Substitutions in a nanobody against a Fusobacterium protein kinase domain-containing protein

Target sequence: MERKQLDSVLLREGKQFITYLITDEKGEKGILKLINPEYLKYDERYEKVKEQFQFEKQLLNLLKIEGIPKYIDGGENFLHLSYISGENLKKYVKMKELTLDEIENIICSIGEIVKKLHRYRVIHCDIKPENIIYDGEKISLIDFGSGAFQGEESIYIQGSKGFSAPEIYIKGMKRDIEDDTYSIAAVYQWLLNEKGYIDNIKDNEIFKIGLADKREKRFKSTDELIGAIKKIRRE

Starting nanobody (each chain numbered sequentially): QVQLQESGGGLVQAGGSLRLSCAASGSLADVDISGWYRQAPGKQREFVAISRDEHGGYAGSVKGRFTISRDNAKNTVYLQMNSLEPEDTAVYYCNVEIGEVDYWGQGTQVTVSA

Here is the predicted structure of the unmutated complex.
């Protein structure tokens, strides 16, 4: 398990995973993500968590996309990823003001990253404010462990209330593009609400489509969703 | 502007192996992403495998049995198919992506007899 001892700062401790900021001898920053040893000890779903972790490793090695972490190194129960500067969006909005233009730019940036994922036939499946890192200029998307290739089931059902498409919670359901467009629409709605714009915005048609219960009634691509948002803003 | 030519399909008994090849013709700069898809009669085209350099991803139904690879010097993508099952019977299509543009081959038939 041991790499050389480094300066480390705890960033997140969850039931399944622990995440540290690390700094090596040369001053280079990185992210160390570990399977939580206490979870390994007690949960019968341990093998699924290991599969999820190895799948994240596989995806990060496959993907060559700006705005996601890069795989540096890893093992059975750890991942060493490139450093992502900024704050998760959930915390960011509590500390900073955002204009409508900035909200649109944030959503467009998320859409561009997800569009590139979909070219690799990868569905993220867990787009939410906690998995979006923003430094005031650049957007990054993290946490690919819930992902799946298009047309495949997720290894582990792990939806996020308010952001995940309804079909994420259905056992046996195969992942598709509309699962991510739903989540992006949910983040857009959430941002507008957090910043007091929801009552003054003519975005109801966006959410009627983007958050539709039935997958076939949603936007078919991130470009469709983003295009609809931009059109409303110009009107 | 880019044409793809699959070869290596055919009839094989269950448990057998085939290797599909996909050669690009004409002038190519670089292939960013390559992949294999398949379509059985009456079904939609489905994902089989995708790769970038030495890294690949696979549909669950073929994982462990199929291997995608690439020879960059020859601009050829391969699909090694082992432990074939009748359910693998389909037309197999090669796909490459260059600069966000997808190119497709015409397909090669793979038939797996019981």
């Amino acid at each position: 398990m041991e790499r050389k001892q480094l300066d480390s700062v705890l960033l997140r401790e969850g039931k399944q995973f622990i995440t540290y900021l690390i700094t090596d001898e040369k001053g280079e920053k990185g992210i160390l993500k570990l399977i939580n040893p206490e979870y390994l000890k007690y949960d019968e779903r341990y093998e699924k968590v290991k599969e999820q972790f190895q799948f994240e490793k596989q995806l990060l090695n496959l993907l060559k996309i700006e705005g996601i972490p890069k795989y540096i190194d890893g093992g059975e129960n750890f991942l060493h990823l490139s450093y992502i500067s900024g704050e998760n969006l959930k915390k960011y909005v509590k500390m900073k003001e955002l204009t409508l233009d900035e909200i649109e730019n944030i959503i467009c940036s998320i859409g561009e990253i997800v569009k590139k994922l979909h070219r690799y036939r990868v569905i993220h499946c867990d787009i939410k404010p906690e998995n979006i890192i923003y430094d005031g200029e650049k957007i990054s998307l993290i946490d690919f462990g819930s992902g799946a290739f298009q047309g495949e089931e997720s290894i582990y059902i792990q939806g996020s209330k308010g952001f995940s498409a309804p079909e994420i919670y259905i056992k046996g359901m195969k992942r598709d593009i509309e699962d991510d467009t739903y989540s992006i629409a949910a983040v857009y709605q959430w941002l507008l609400n957090e910043k007091g714009y929801i009552d003054n915005i003519k975005d109801n048609e966006i959410f009627k489509i983007g958050l539709a219960d039935k997958r076939e009634k949603r936007f078919k691509s991130t470009d469709e969703l983003i295009g609809a948002i931009k059109k409303i803003r110009r009107e | 502007q880019v044409q793809l030519q699959e070869s290596g399909g055919g009839l094989v008994q269950a448990g057998g192996s085939l290797r599909l090849s996909c050669a690009a013709s004409g002038s190519l700069a670089d292939v960013d992403i390559s992949g294999w898809y398949r379509q059985a009669p009456g079904k939609q085209r489905e994902f089989v495998a995708i790769s970038r350099d030495e890294h690949g991803g696979y549909a669950g139904s073929v994982k462990g049995r199929f291997t995608i690879s690439r020879d960059n010097a020859k601009n050829t993508v391969y699909l090694q198919m082992n432990s074939l099952e009748p359910e693998d019977t389909a037309v197999y299509y090669c796909n490459v992506e260059i600069g966000e543009v997808d190119y497709w081959g015409q397909g090669t038939q793979v038939t797996v007899s019981a």

All structures and binding changes here are computed predictions, not measurements.

1. Do the nanobody substitutions serine 51 to glutamate, histidine 55 to asparagine and glutamate 100 to aspartate weaken or strengthen binding? Prediction: They weaken it greatly, and no reliable complex emerges. In the parent sequence, Ser51 grazes the target's Leu62 and His55 rests on its Asn61, both from CDR2, while Glu100 in CDR3 forms a salt bridge with its Arg119. Shorter side chains or the added charge could be responsible.

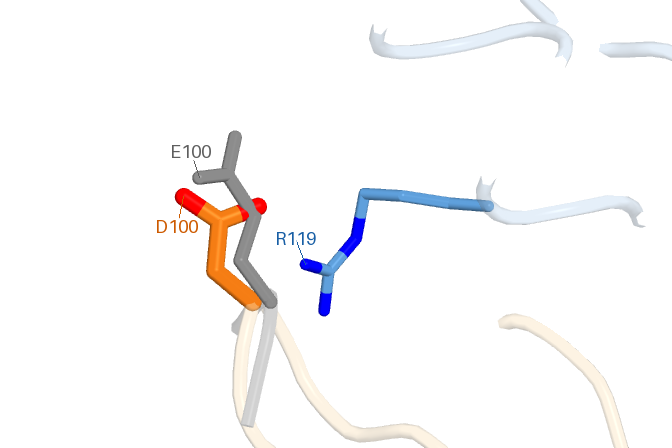
Glutamate 100 to aspartate beside Arg119, with the old side chain gray, the new one orange and the target blue. Throughout, dashed lines are the polar contacts of just the one model drawn; the text goes by what most predictions agree on, which may be fewer bonds.

2. Statement: glutamate 100 to phenylalanine would impair recognition of the target. True? Prediction: True, severely. The mutant has no dependable pose. A ring cannot replace the salt bridge to the target's Arg119, which may matter in this particular parent sequence.

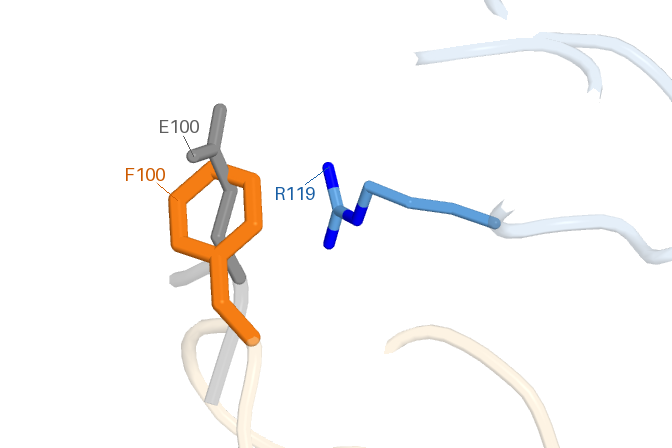
Glutamate 100 to phenylalanine beside the target's Arg119.

3. How do arginine 52 to tyrosine, glycine 57 to tyrosine and aspartate 102 to arginine alter the interaction? Prediction: It is greatly diminished, with no credible pose. Arg52 in CDR2 normally hydrogen-bonds to the target backbone at Asn61 and Leu62 and lies against Tyr120. Losing that may be costly, but so may crowding at CDR2 position 57 or placing a CDR3 arginine near the target's Arg121.

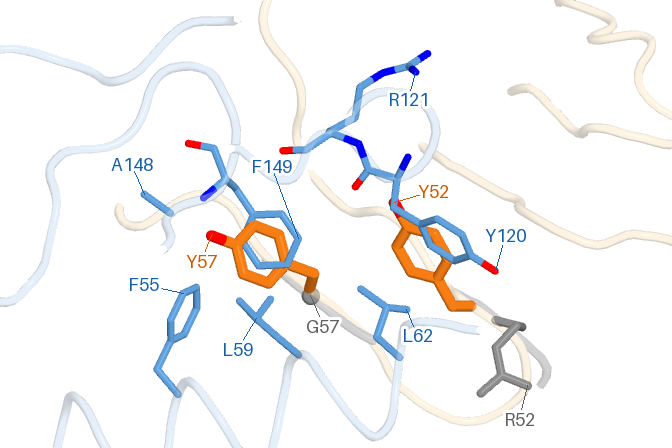
Arginine 52 and glycine 57 to tyrosine, overlaid on the parent pose near the target's Leu62, Tyr120 and Phe149.

4. Do arginine 52 to tyrosine, glycine 56 to arginine and glutamate 97 to alanine leave binding intact? Prediction: No, they impair it badly, leaving the pose uncertain. Besides replacing Arg52, this mutant adds bulk where the CDR2 backbone bonds to the target's Gln58 and removes the CDR3 acid at 97 that pairs with its Arg119. Any of these could contribute.

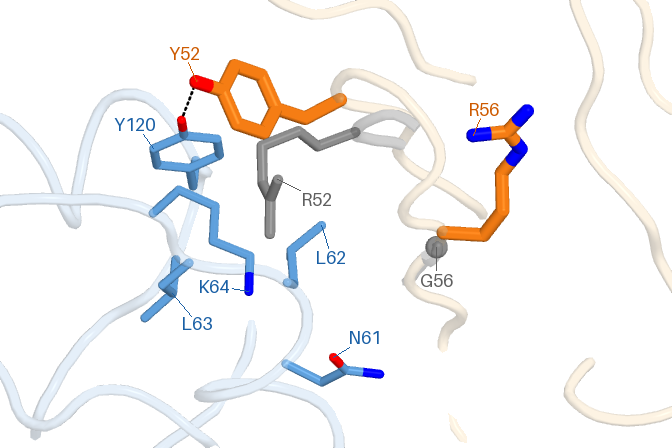
Arginine 52 to tyrosine and glycine 56 to arginine near the target's Asn61, Leu62, Lys64 and Tyr120.

5. Do arginine 52 to lysine, glycine 57 to serine and glutamate 97 to leucine weaken or strengthen binding? Prediction: They weaken it sharply, and no trustworthy pose is found. Lysine keeps the charge but lacks arginine's flat, branched hydrogen-bonding tip. Leucine also cannot form a salt bridge with the target's Arg119, so lysine alone cannot be blamed.

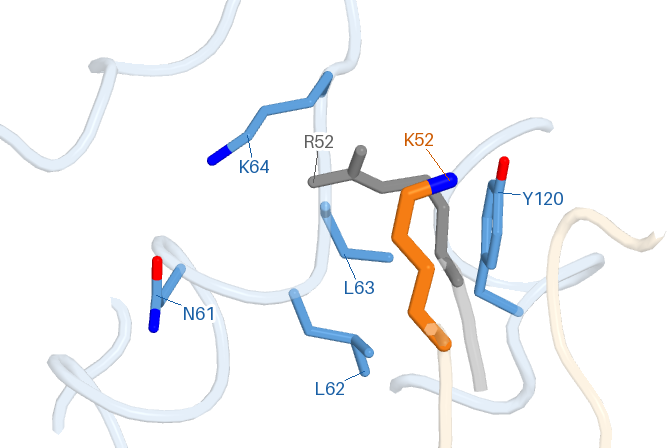
Arginine 52 to lysine near the target's Asn61, Leu62, Lys64 and Tyr120.

6. Statement: glycine 56 to alanine, glutamate 97 to aspartate and glycine 99 to asparagine would impair recognition. True? Prediction: Not true; recognition would improve. Ala56 keeps the backbone bond to the target's Gln58, and Asp97 keeps the salt bridge to its Arg119, although Glu100 loses its own. Asn99 in CDR3 makes no lasting contact, while His55 gains packing on the target's Leu62. Replacing glycines may steady the loops. This mutant becomes the parent sequence.

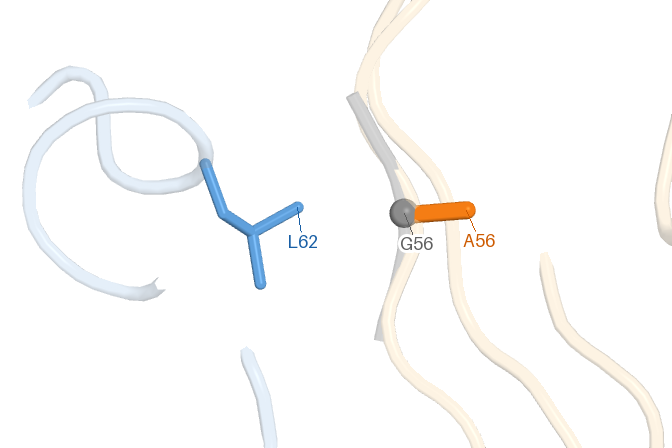
Glycine 56 to alanine beside the target's Leu62.

7. State how isoleucine 33 to leucine, histidine 55 to lysine and glutamate 100 to phenylalanine alter the interaction. Prediction: It is enhanced. Leu33 in CDR1 still touches the target's Arg119 and Tyr120, Lys55 adds a hydrogen bond to its Asn61, and Phe100 spreads across its Lys115, Lys116 and Arg119. The nanobody's Lys63 now bonds to the target's Gln58, while Ala56 stops doing so. Phenylalanine may be acceptable here, unlike in mutant 2, because Glu100 has already lost its salt bridge. All three substitutions are carried forward.

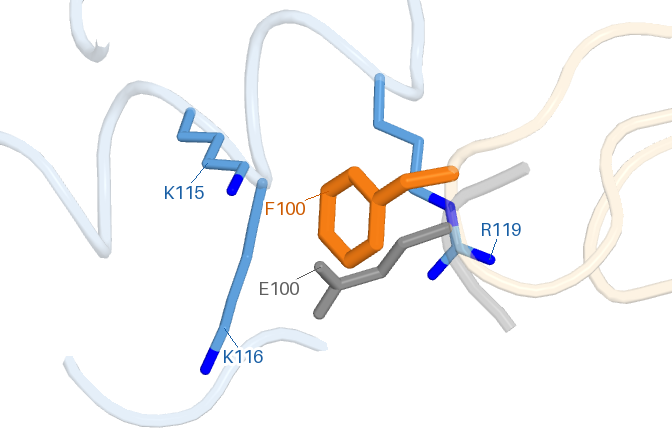
Glutamate 100 to phenylalanine with the target's Lys115, Lys116 and Arg119.

8. Does aspartate 102 to glutamate leave binding intact? Prediction: Yes, and it improves it. In this background either acid forms a salt bridge with the target's Arg121. The longer glutamate may reach it more comfortably, though the contacts show no difference. Glu102 joins the parent sequence.

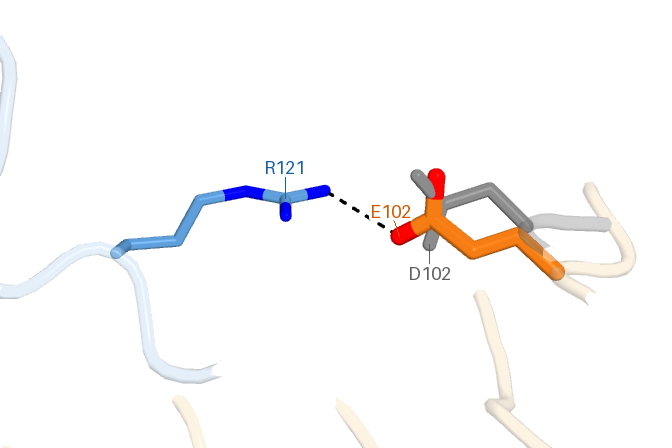
Aspartate 102 to glutamate beside the target's Arg121.

9. Do aspartate 32 to valine, serine 51 to asparagine and arginine 52 to isoleucine weaken or strengthen binding? Prediction: They weaken it greatly. Asp32 in CDR1 pairs with the target's Arg119, whereas valine merely leans on its Tyr120. Ile52 still touches the target's Leu62 and Tyr120 but loses the backbone hydrogen bond, and position 51 has no stable contact either way. Nonpolar packing seems a poor exchange for these polar links.

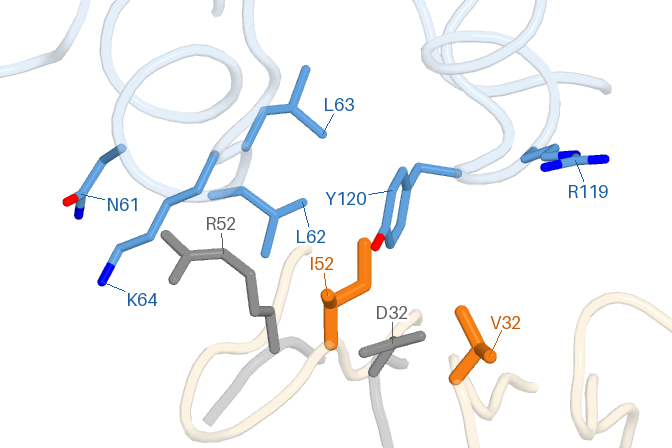
Arginine 52 to isoleucine and aspartate 32 to valine near the target's Leu62, Arg119 and Tyr120.

10. Statement: leucine 33 to tryptophan, isoleucine 50 to aspartate and tyrosine 58 to tryptophan would impair recognition. True? Prediction: True, severely, with no reliable pose. Leu33 and CDR2's Ile50 both sit against the target's Tyr120, where a large ring may not fit and a charge may be hard to bury. The nanobody's Tyr58 is only at the fringe of the interface.

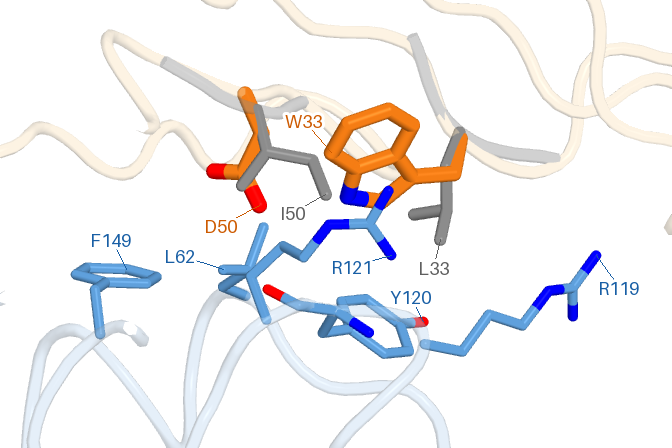
Isoleucine 50 to aspartate and leucine 33 to tryptophan, overlaid on the parent pose near the target's Arg119, Tyr120 and Phe149.

11. How do tyrosine 58 to phenylalanine, phenylalanine 100 to glutamine and glutamate 102 to tryptophan alter the interaction? Prediction: It is greatly diminished. Phe58 stays peripheral and Gln100 still touches the target's Arg119, but Trp102 lies against its Arg121 with no salt bridge. That lost charge pairing is a plausible cause, although the Lys63 bond to the target's Gln58 also disappears.

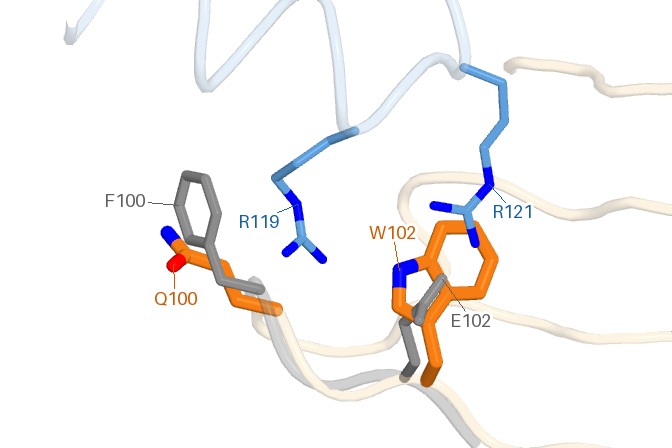
Phenylalanine 100 to glutamine and glutamate 102 to tryptophan with the target's Arg119 and Arg121.

12. Does aspartate 97 to glutamate leave binding intact? Prediction: No, it impairs it. The salt bridge to the target's Arg119 survives, but the nanobody's Asp32 no longer packs against that arginine. The shorter acid may let Arg119 sit closer to both loops.

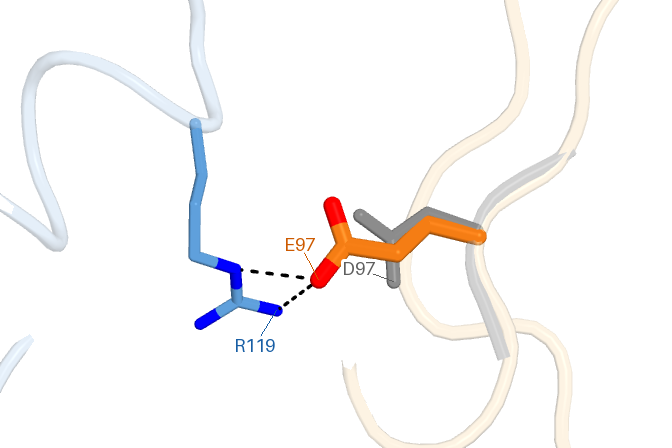
Aspartate 97 to glutamate beside the target's Arg119.

13. Do aspartate 32 to glutamate, isoleucine 50 to phenylalanine and glycine 57 to arginine weaken or strengthen binding? Prediction: They weaken it greatly, and the nanobody docks differently. Glu32 is no longer paired with the target's Arg119, Phe50 leaves its Tyr120 for Pro166, Tyr169 and Ile170, and Arg57 pairs with its Asp213. The larger side chains may not fit the original site.

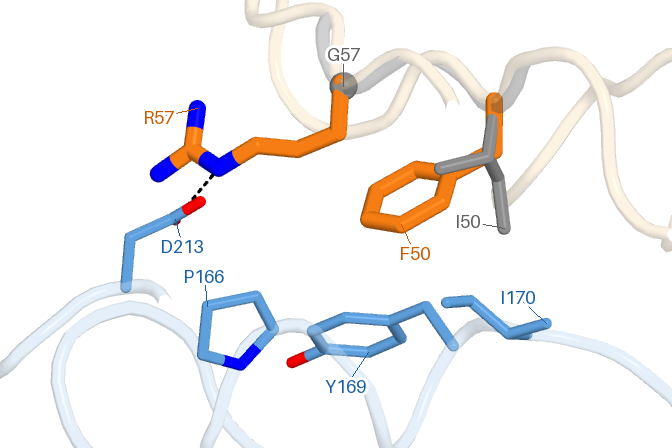
Isoleucine 50 to phenylalanine and glycine 57 to arginine, with the parent overlaid on the new pose near the target's Pro166, Tyr169, Ile170 and Asp213.

14. Statement: isoleucine 50 to alanine, alanine 59 to phenylalanine and glutamate 102 to asparagine would impair recognition. True? Prediction: True, severely; no convincing complex forms. Alanine offers less surface to the target's Tyr120, asparagine has no charge for its Arg121, and phenylalanine adds CDR2 bulk near its Glu152. Their effects cannot be separated.

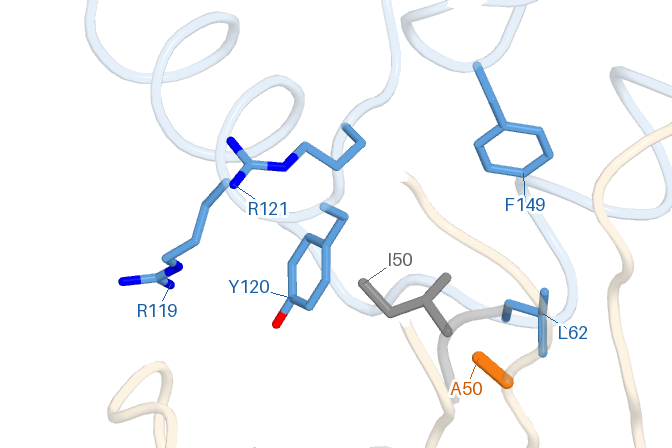
Isoleucine 50 to alanine near the target's Leu62, Tyr120 and Phe149.

15. State how lysine 55 to histidine, alanine 56 to glycine and glutamate 102 to aspartate alter the interaction. Prediction: It is greatly diminished by this return to starting residues. Gly56 regains its bond to the target's Gln58, but His55 neither bonds to its Asn61 nor packs on its Leu62. Asp102 keeps the salt bridge to the target's Arg121, while framework residues Tyr37 and Phe47 lose their packing there. Losses on both sides of the site may add up.

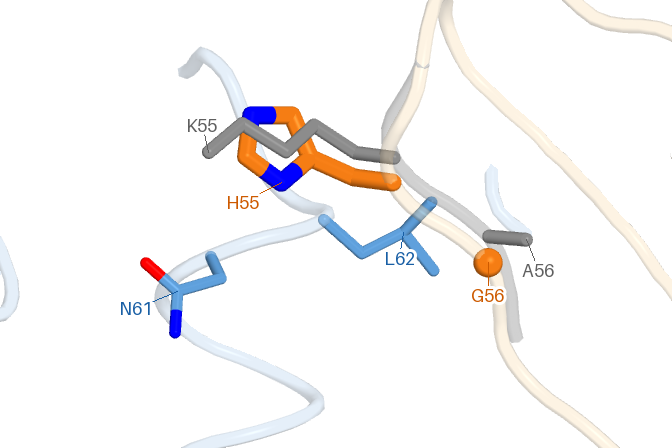
Lysine 55 to histidine and alanine 56 to glycine near the target's Asn61 and Leu62.

16. Does lysine 55 to tyrosine leave binding intact? Prediction: No, it impairs it. Tyrosine still covers the target's Asn61 and Leu62 but makes no hydrogen bond to Asn61, and the Lys63 bond to the target's Gln58 is lost too. A flexible hydrogen-bond donor seems to suit this spot better than a ring.

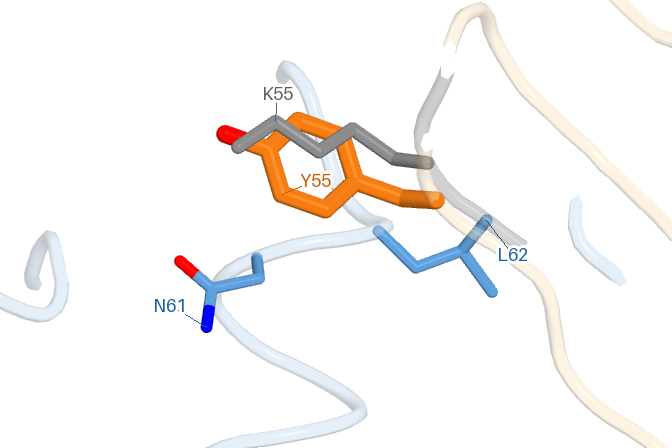
Lysine 55 to tyrosine beside the target's Asn61 and Leu62.

17. Does aspartate 97 to tryptophan weaken or strengthen binding? Prediction: It weakens it greatly. Tryptophan touches the target's Arg119 but cannot offset its charge, and the nanobody's Asp32 loses its salt bridge and packing there as well. The ring probably disrupts the acidic cluster around this arginine.

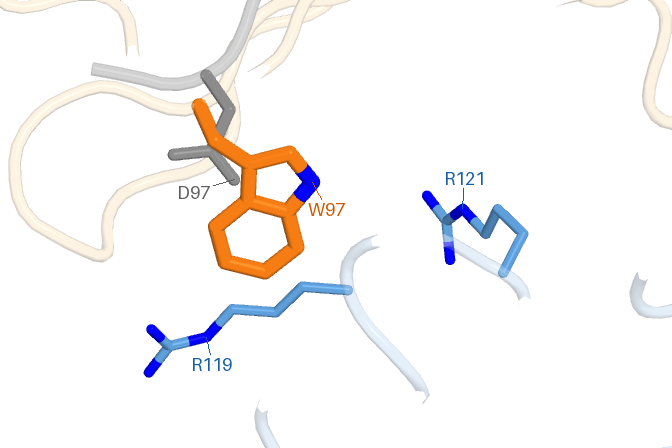
Aspartate 97 to tryptophan near the target's Arg119 and Arg121.

The best design overall is mutant 8, which carries Leu33, Lys55, Ala56, Asp97, Asn99, Phe100 and Glu102. Its interface is modelled with confidence, and its predicted binding is far better than the starting nanobody's.

Final sequence: QVQLQESGGGLVQAGGSLRLSCAASGSLADVDLSGWYRQAPGKQREFVAISRDEKAGYAGSVKGRFTISRDNAKNTVYLQMNSLEPEDTAVYYCNVDINFVEYWGQGTQVTVSA

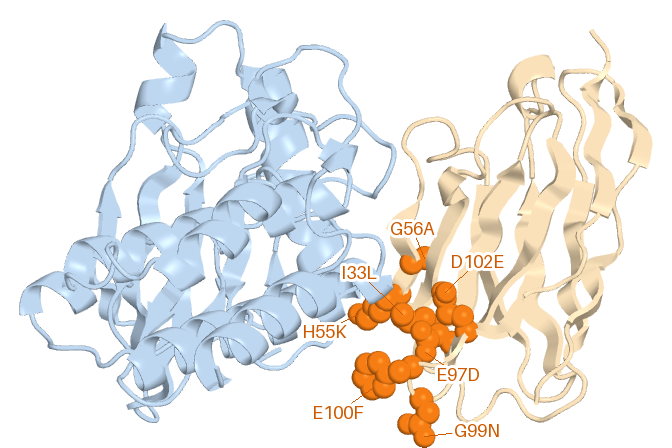
The final complex, with the target pale blue, the nanobody pale orange and the substituted side chains as orange spheres.

The predictions favor a binder that surrounds the target's Arg119, Tyr120 and Arg121 with acids and nonpolar side chains of the right size. Arg119 takes aspartates at nanobody positions 32 and 97, with Phe100 alongside. Arg121 takes glutamate at 102, supported by Tyr37 and Phe47. Tyr120 is covered by the medium-sized aliphatic Leu33 and Ile50. Around the target's Gln58, Asn61 and Leu62, the favored residues are long hydrogen-bond donors: Arg52, Lys55 and Lys63.

Single substitutions support aspartate over glutamate or tryptophan at 97, glutamate over aspartate at 102, and lysine over tyrosine at 55. Phe100 depends on its background. The predictions also argue against replacing Arg52 or Ile50, enlarging Gly57 or removing the acid at 32 or 102, though those changes appear only in combination with others.